# Antibody substitutions against ribosomal protein uS17

The target is small ribosomal subunit protein uS17 from Gammaproteobacteria.

Target sequence: MSESEKKIRTVTGRVVSAKGEKSVTVSVERLVPHALYGKITRKTTKVRAHDEQGDASEGDLVVLTPSRPMSKSKSWQVLKVVEKAPV

Starting Fv, numbered sequentially along each chain: VH: EVQLLESGGGVVQPGGSLRLSCAASGFTFILYQMNWVRQAPGRGLEWVSAIGPDPDIKYYADSVKGRFTISRDNSKNTLYLQMNSLRAEDTAVYYCAKETPLEFGGYFYSLIDYWGQGTLVTVSS VL: DIVMTQSPLSLPVTPGEPASISCRSSQSLLDSNGYNLLDWYLQKPGQSPQLLIYLASNRFSGVPDRFSGSGSGTDFTLKISRVEAEDVGVYYCMQNLDEPLTFGQGTRLEIK

Predicted structure:
Amino acid sequence: MSESEKKIRTVTGRVVSAKGEKSVTVSVERLVPHALYGKITRKTTKVRAHDEQGDASEGDLVVLTPSRPMSKSKSWQVLKVVEKAPV
Amino acid sequence: EVQLLESGGGVVQPGGSLRLSCAASGFTFILYQMNWVRQAPGRGLEWVSAIGPDPDIKYYADSVKGRFTISRDNSKNTLYLQMNSLRAEDTAVYYCAKETPLEFGGYFYSLIDYWGQGTLVTVSS
Amino acid sequence: DIVMTQSPLSLPVTPGEPASISCRSSQSLLDSNGYNLLDWYLQKPGQSPQLLIYLASNRFSGVPDRFSGSGSGTDFTLKISRVEAEDVGVYYCMQNLDEPLTFGQGTRLEIK
């Protein structure tokens, strides 16, 4: 499908907490313009993500996608576990 | 500070092969999509290939599909481009470039924000 | 593929005067969120490209305010309000909407 070959808007980060059922907290690094001065800054933020499959554990590297089309960056879901944490 | 250092360029005959490397430092390499972009002498920039943080996600320009293979070794912070069946039109400076997530207006985008110095590949009889 | 077309291809300017570079895409770069996925790069002589403008109109960190970007859809403009000697180089627009990423042919800005 041609849509599956289009640029997928995702972020990647490390799971810092997997305490909830089907819910993980992920640490994500990103560039953000400063609201007042417009200067680009680098921020690391913890985001909550839905893990429908329950595949993500603390320390895992995961790819996140927005939970709904056109949604703001406040609602995320786990798309794929890219790297499992070492045991 | 972010540094990207390409190597492996050289002179090769048509039909030959080269492997380019890009050594990365100053950032957590595994988190970022990486790109190869080339510039033929006296010509403009041409995007060649990309590989995601998930190394199974790879993209290629039509002009190189089937001949070039992008890969990465996250334990060595190194990006690779295996170039096979080289042609004269592949002659170019090849740049390694980092792609960084951008949050803008509440949505996520990306920027190609850092480029290496490039390595020259010349395909000539 | 999205074709990017720049004009002019060569732009001699006198220091202190304005410069304007046009970029046109073969299809709209406006995404569903209302943003134009067009970036501008400068390649100074002997250097690799550096990012100037992202999402059509936003200056990247460290870029002087004499640079400005505008436009939407298929037609975009980079303006330099007062050209300085350090602005010499080749300017490229790039679309970041679809793979493959594609660049304009470049505009060579030179001091007259």

The structures are computer models, so every effect on binding is a prediction rather than a measurement.

## VL Glu99→Tyr / Leu101→Tyr

What do two tyrosines do in CDR-L3? They are predicted to improve binding, and the mutant becomes the baseline, the design to beat. VL Glu99 only grazed the target, and VL Leu101 had no stable contact. Both rings now pack on target Lys7, plausibly suiting its long aliphatic stem. VL Tyr99 adds a backbone hydrogen bond to target Glu5, while VL Tyr101 hydrogen-bonds to Lys7 and VL Asn96 stops doing so.

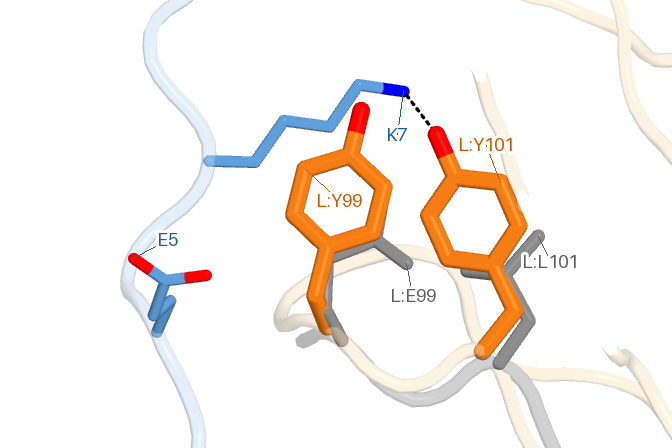
VL Glu99→Tyr / Leu101→Tyr beside target Glu5 and Lys7, with old side chains gray, new ones orange and target residues blue. These views use one predicted model apiece and draw its polar contacts as dashes; the text counts only contacts that most of the models share.

## VH Asp54→Val / Glu103→Gln

What follows from neutralizing acids in CDR-H2 and CDR-H3? Predicted affinity is lower. Valine adds packing on target Val63 but forfeits the salt bridge to Lys80. Glutamine reduces the salt bridge with target Arg30 to a hydrogen bond. These basic residues probably prefer charged partners.

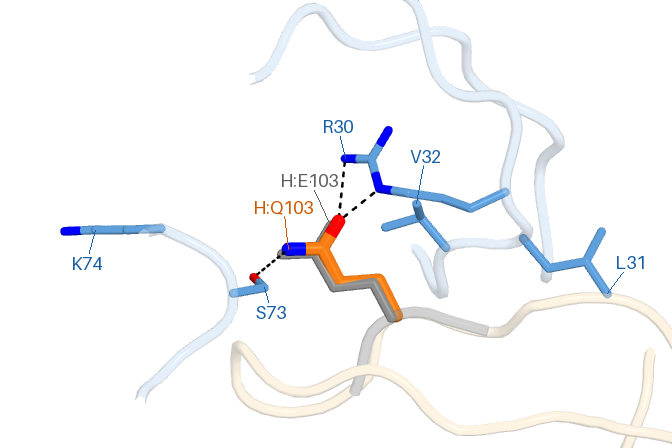
VH Glu103→Gln near target Arg30 and Leu31.

## VL Leu37→Trp / Ser61→Leu / Tyr99→Asn

How does changing all three VL loops fare? The mutant ranks lower. Tryptophan packs on target Arg9, which leucine only brushed, but the salt bridge from VL Asp31 to Arg9 disappears, perhaps through crowding. Asparagine keeps the packing on target Lys7 without the bond to Glu5, and VL Leu61 makes little contact.

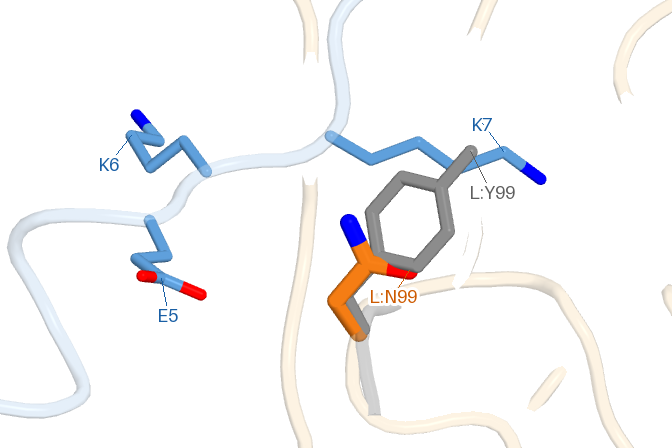
VL Tyr99→Asn near target Glu5 and Lys7, with the old binder laid onto the new pose.

## VL Tyr54→Trp / Asp98→Trp

Do tryptophans in the framework and CDR-L3 matter? The predicted effect is neutral, and neither is kept. VL Trp54 reaches target Pro33 as well as Ile40. VL Trp98 turns glancing contact into packing on target Ser4, Glu5 and Lys6. That terminal stretch may be too flexible to reward extra contact.

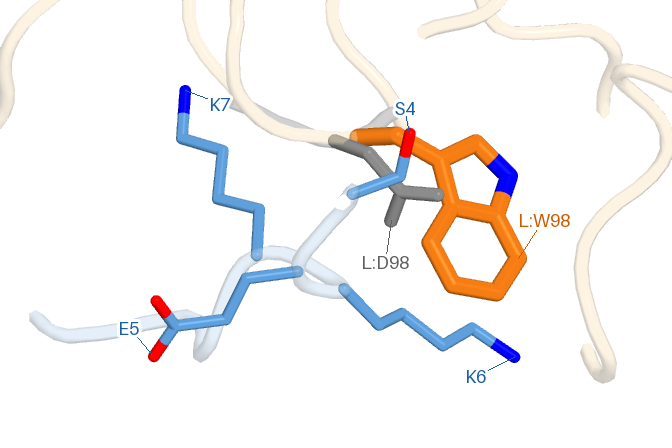
VL Asp98→Trp beside target Ser4, Glu5, Lys6 and Lys7.

## VH Thr100→Ser / Phe108→Tyr

What if CDR-H3 loses a methyl and gains a hydroxyl? The modelled interaction gets stronger, making this the baseline. Serine packs on target Leu31 as threonine did, and VH Leu111 joins it. Tyrosine retains the ring's contacts with target Val11, Arg30 and Trp76, adds Ser73, and hydrogen-bonds to Arg30 and, through backbone, Arg9. Either substitution could be responsible.

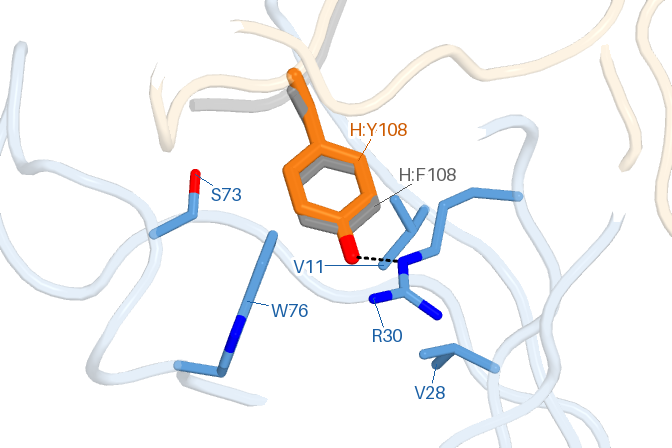
VH Phe108→Tyr among target Val11, Arg30, Ser73 and Trp76.

## VH Leu102→Gln / VL Leu37→Met

What comes of replacing leucines in CDR-H3 and CDR-L1? The predicted effect is strongly negative, with no reliable binding pose. VH Leu102 packed on target Leu31, whereas VL Leu37 hardly reached Arg9. Putting a polar amide against a hydrophobic partner is the likelier cause.

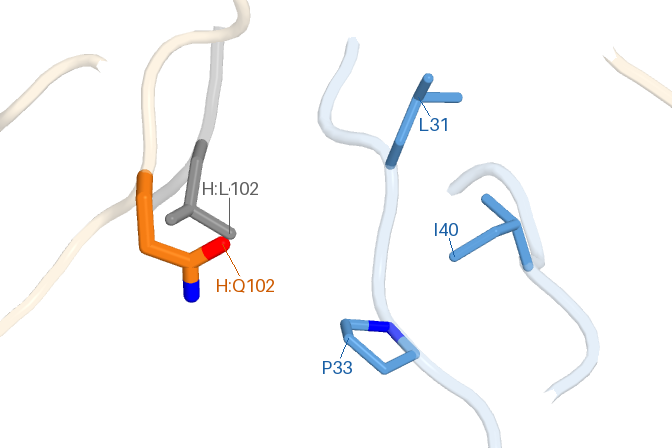
VH Leu102→Gln near target Leu31, Pro33 and Ile40.

## VH Pro101→Tyr / Glu103→Lys

How do a larger ring and a charge reversal affect CDR-H3? Predicted affinity is much lower. Both positions keep their backbone bonds to target Leu31, and tyrosine adds contacts with Val11 and Thr12. Lysine, however, puts positive charge beside target Arg30, where a salt bridge stood. Repulsion probably contributes, as may losing proline's rigidity.

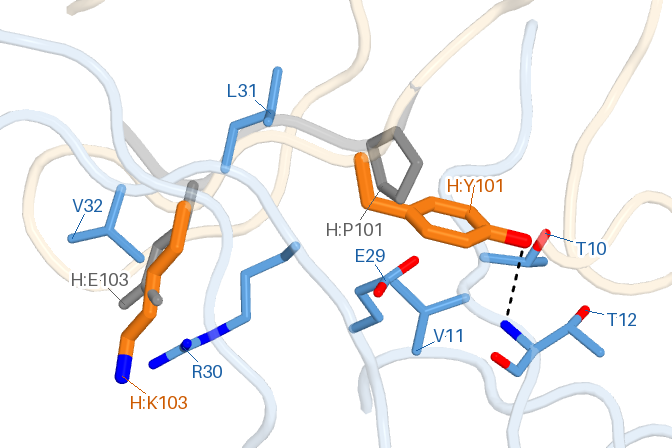
VH Pro101→Tyr / Glu103→Lys near target Val11, Thr12, Arg30 and Leu31.

## VL Asp31→Tyr / Asn96→Trp

What about aromatics in CDR-L1 and CDR-L3? They are predicted to impair binding. Tyrosine trades a salt bridge with target Arg9 for packing, apparently a poor exchange, while tryptophan remains as marginal as asparagine was. Farther away, VH Asp56 loses its salt bridge to target Lys80.

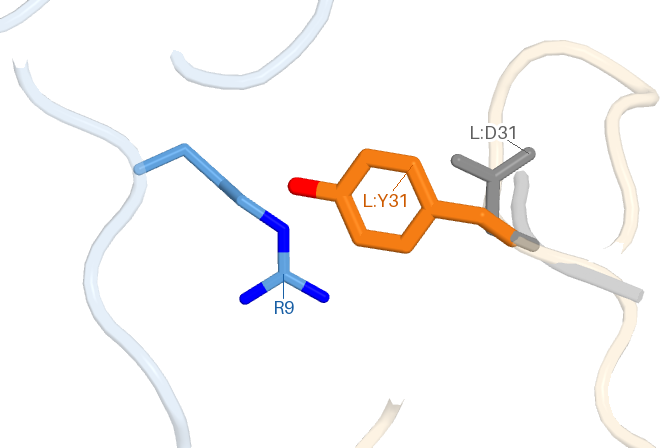
VL Asp31→Tyr beside target Arg9.

## VH Asp54→Ile / Tyr108→Trp / Tyr109→Asp

What happens when CDR-H2 loses an acid and CDR-H3 gains one, alongside a bigger ring? The mutant ranks far lower. VH Asp109 replaces packing on target Arg9 with salt bridges to Lys7 and Arg9, but isoleucine gives up the bridge to Lys80. Tryptophan loses tyrosine's hydrogen bonds, and VH Gly106 lets go of target Ser73, suggesting that the bulk displaces the loop.

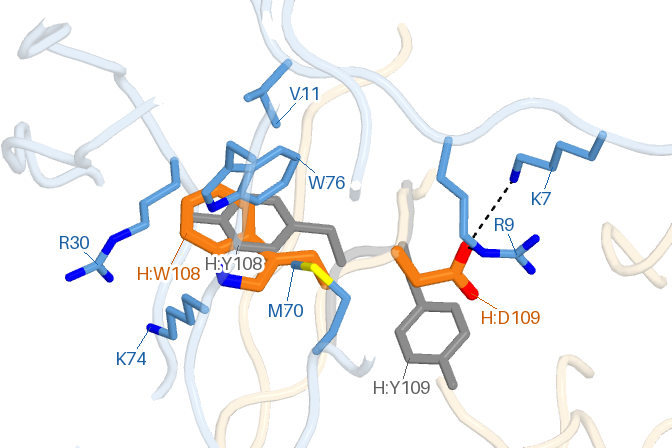
VH Tyr108→Trp / Tyr109→Asp near target Lys7, Arg9, Arg30 and Trp76.

## VH Leu102→Gln / Gly106→Glu / VL Leu37→Tyr

How does the CDR-H3 glutamine fare with different companions? The modelled interaction gets much weaker, and the Fv cannot be placed with confidence. The loss of leucine against target Leu31 is again suspect. Glutamate may also strain the turn where glycine made a backbone bond to target Ser73. The CDR-L1 tyrosine's role is unresolved.

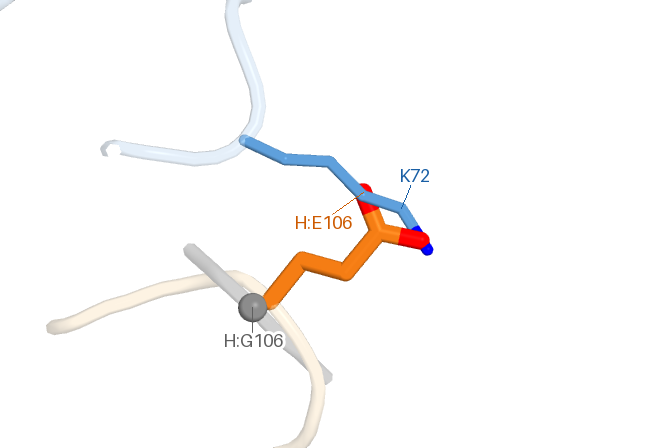
VH Gly106→Glu near target Lys72, with the mutant laid onto the earlier design's pose.

## VL Tyr54→Val / Phe60→Leu / Leu97→Ser

What do smaller side chains do in the VL framework, CDR-L2 and CDR-L3? Their predicted effect is negative. Both rings packed on target Ile40, which valine misses and leucine only skims, and VL Ser61 loses its bond to that residue's backbone. A new backbone bond from VL Ser97 to target Lys7 seemingly cannot compensate.

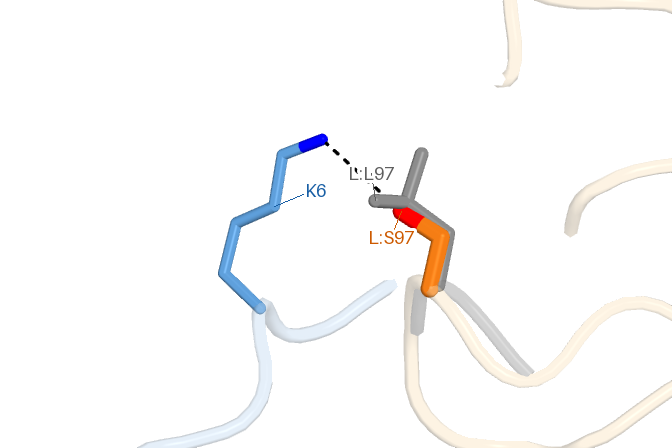
VL Leu97→Ser near target Lys6.

## VL Tyr35→Asn / Tyr101→Leu

What changes without these CDR-L1 and CDR-L3 tyrosines? Predicted affinity stays about level, and the baseline stands. VL position 35 has no lasting contact either way. Leucine largely releases target Lys7, but VL Asn96 regains its hydrogen bond there. The two may be interchangeable partners, making VL Tyr101 dispensable.

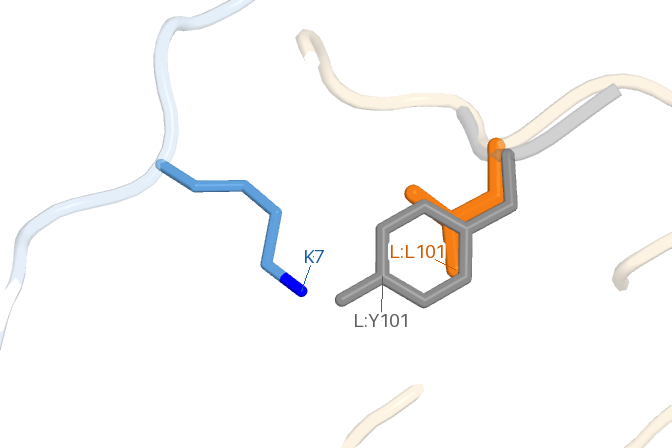
VL Tyr101→Leu beside target Lys7.

## VH Leu102→Val / Glu103→Lys / VL Ser61→Met

How do valine and lysine in CDR-H3 combine with methionine in CDR-L2? They are predicted to impair binding severely, leaving the pose uncertain. Valine may be too short for target Leu31, lysine would repel Arg30, and methionine lacks a hydroxyl for the Ile40 backbone. Their shares cannot be separated.

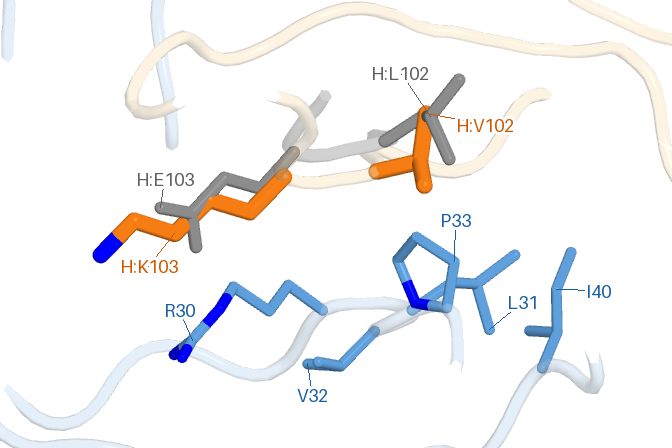
VH Leu102→Val / Glu103→Lys near target Arg30, Leu31 and Ile40.

## VH Tyr108→Phe / VL Ser32→Gly

What follows from trimming one residue each in CDR-H3 and CDR-L1? The mutant ranks about the same and is not adopted. Phenylalanine loses the hydrogen bonds but preserves all the packing, while glycine loosens contact with target Met70. The ring seems to matter more than its hydroxyl, so the earlier gain may owe something to VH Ser100.

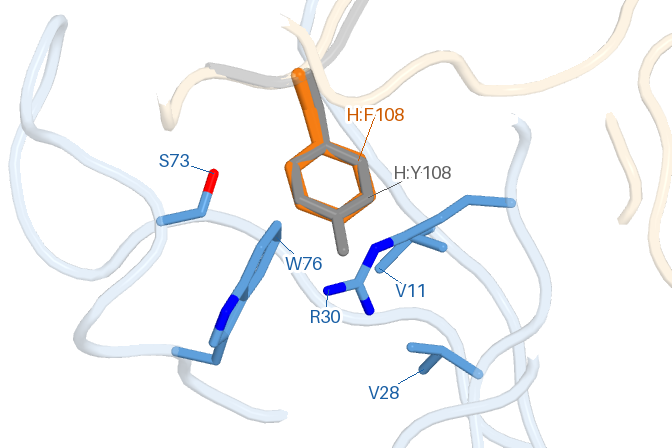
VH Tyr108→Phe among target Val11, Arg30, Ser73 and Trp76.

## VH Gly106→Ala / Ser110→Gly / VL Tyr99→Gln

What do these changes to CDR-H3 and CDR-L3 bring? Predicted affinity drops sharply. Alanine loses the backbone bond to target Ser73, and neighboring VH Tyr107 leaves Ser71 and Lys72, suggesting that the turn needs glycine. Target Lys7 also loses its hydrogen bond from VH Ser110, packing from VL Tyr99 and salt bridge from VH Glu99.

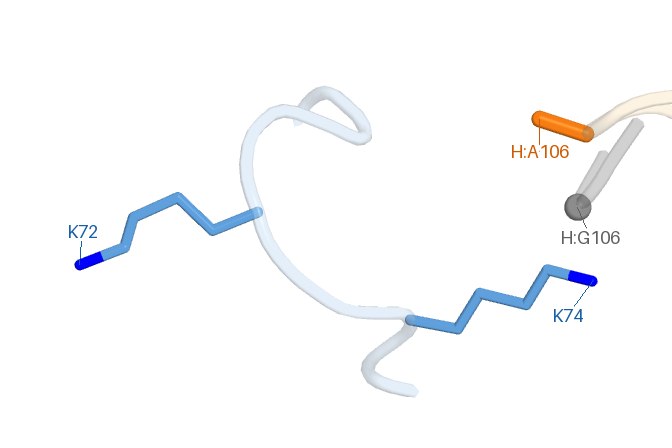
VH Gly106→Ala near target Lys72 and Lys74.

## VH Ser100→Asp / Tyr108→Lys / VL Ser32→Leu

What about two charges in CDR-H3 and a leucine in CDR-L1? The mutant ranks much lower, and no dependable pose emerges. Aspartate would sit against hydrophobic target Leu31, and lysine would replace a well-packed ring with positive charge near Arg30. Both look unsuitable, and leucine might also crowd target Met70.

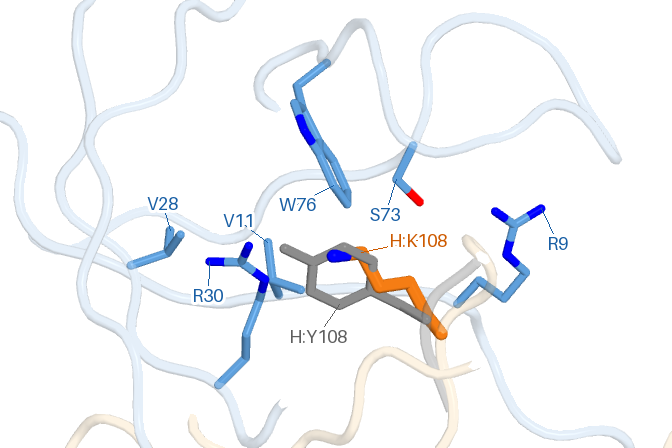
VH Tyr108→Lys near target Arg9, Val11, Arg30 and Trp76.

## VH Ile30→Val / Ile57→Thr / VL Asp98→Glu

Do modest substitutions in CDR-H1, CDR-H2 and CDR-L3 register? The predicted effect is positive, and all three are kept. Valine still packs on target Leu61, VH position 57 stays out of steady contact, and glutamate grazes target Lys6 and Lys7 as aspartate did. VL Asn96 gains a backbone bond to Lys7, but the contacts offer little further explanation.

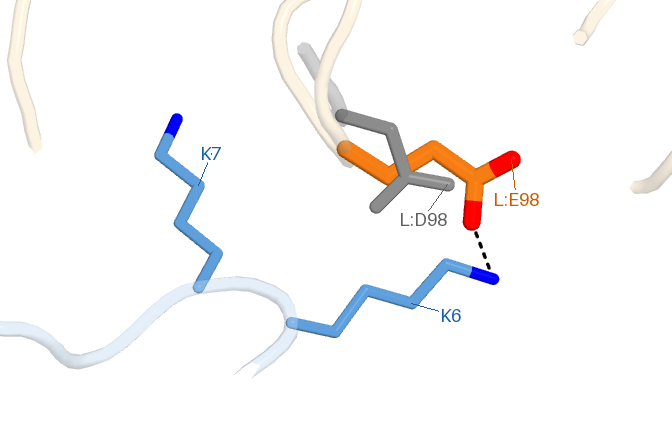
VL Asp98→Glu near target Lys6 and Lys7.

## The resulting design and what uS17 favors

That last mutant is the best overall, ranking far above the start with a confidently modelled interface. It carries VH Ile30→Val / Ile57→Thr / Thr100→Ser / Phe108→Tyr and VL Asp98→Glu / Glu99→Tyr / Leu101→Tyr.

Final sequence: VH: EVQLLESGGGVVQPGGSLRLSCAASGFTFVLYQMNWVRQAPGRGLEWVSAIGPDPDTKYYADSVKGRFTISRDNSKNTLYLQMNSLRAEDTAVYYCAKESPLEFGGYYYSLIDYWGQGTLVTVSS VL: DIVMTQSPLSLPVTPGEPASISCRSSQSLLDSNGYNLLDWYLQKPGQSPQLLIYLASNRFSGVPDRFSGSGSGTDFTLKISRVEAEDVGVYYCMQNLEYPYTFGQGTRLEIK

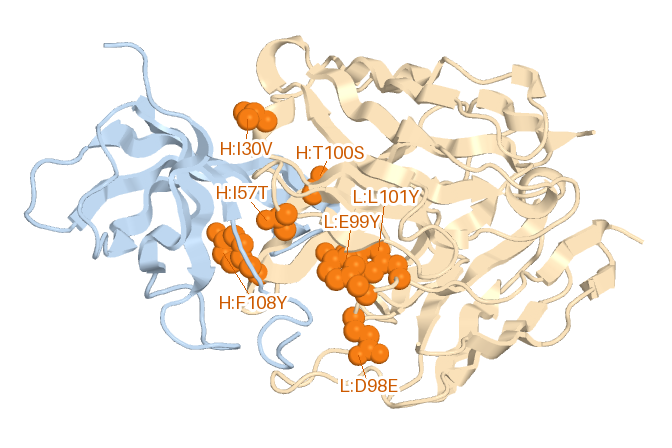
The final complex, with the target pale blue, the binder pale orange and substituted side chains as orange spheres.

Because every mutant combines substitutions, preferences at single positions are inferences. The predictions favor a CDR-H3 whose backbone pairs with target Leu31 through VH positions 101 and 103. Around that pairing they favor a small neutral residue at VH 100, leucine at VH 102, glycine at VH 106, and tyrosine or phenylalanine at VH 108 against target Val11, Arg30 and Trp76.

They also favor acids at VH 103 for target Arg30 and VH 54 for Lys80, and probably at VL 31 near Arg9. Aromatics suit VL 54 and 60 against target Ile40, and VL 99 against Lys7.

The models argue against positive charge near target Arg30, a polar or shortened VH 102, a crowded CDR-H3 turn, and trading salt bridges for packing. Extra bulk against the target's N-terminus brings no predicted benefit.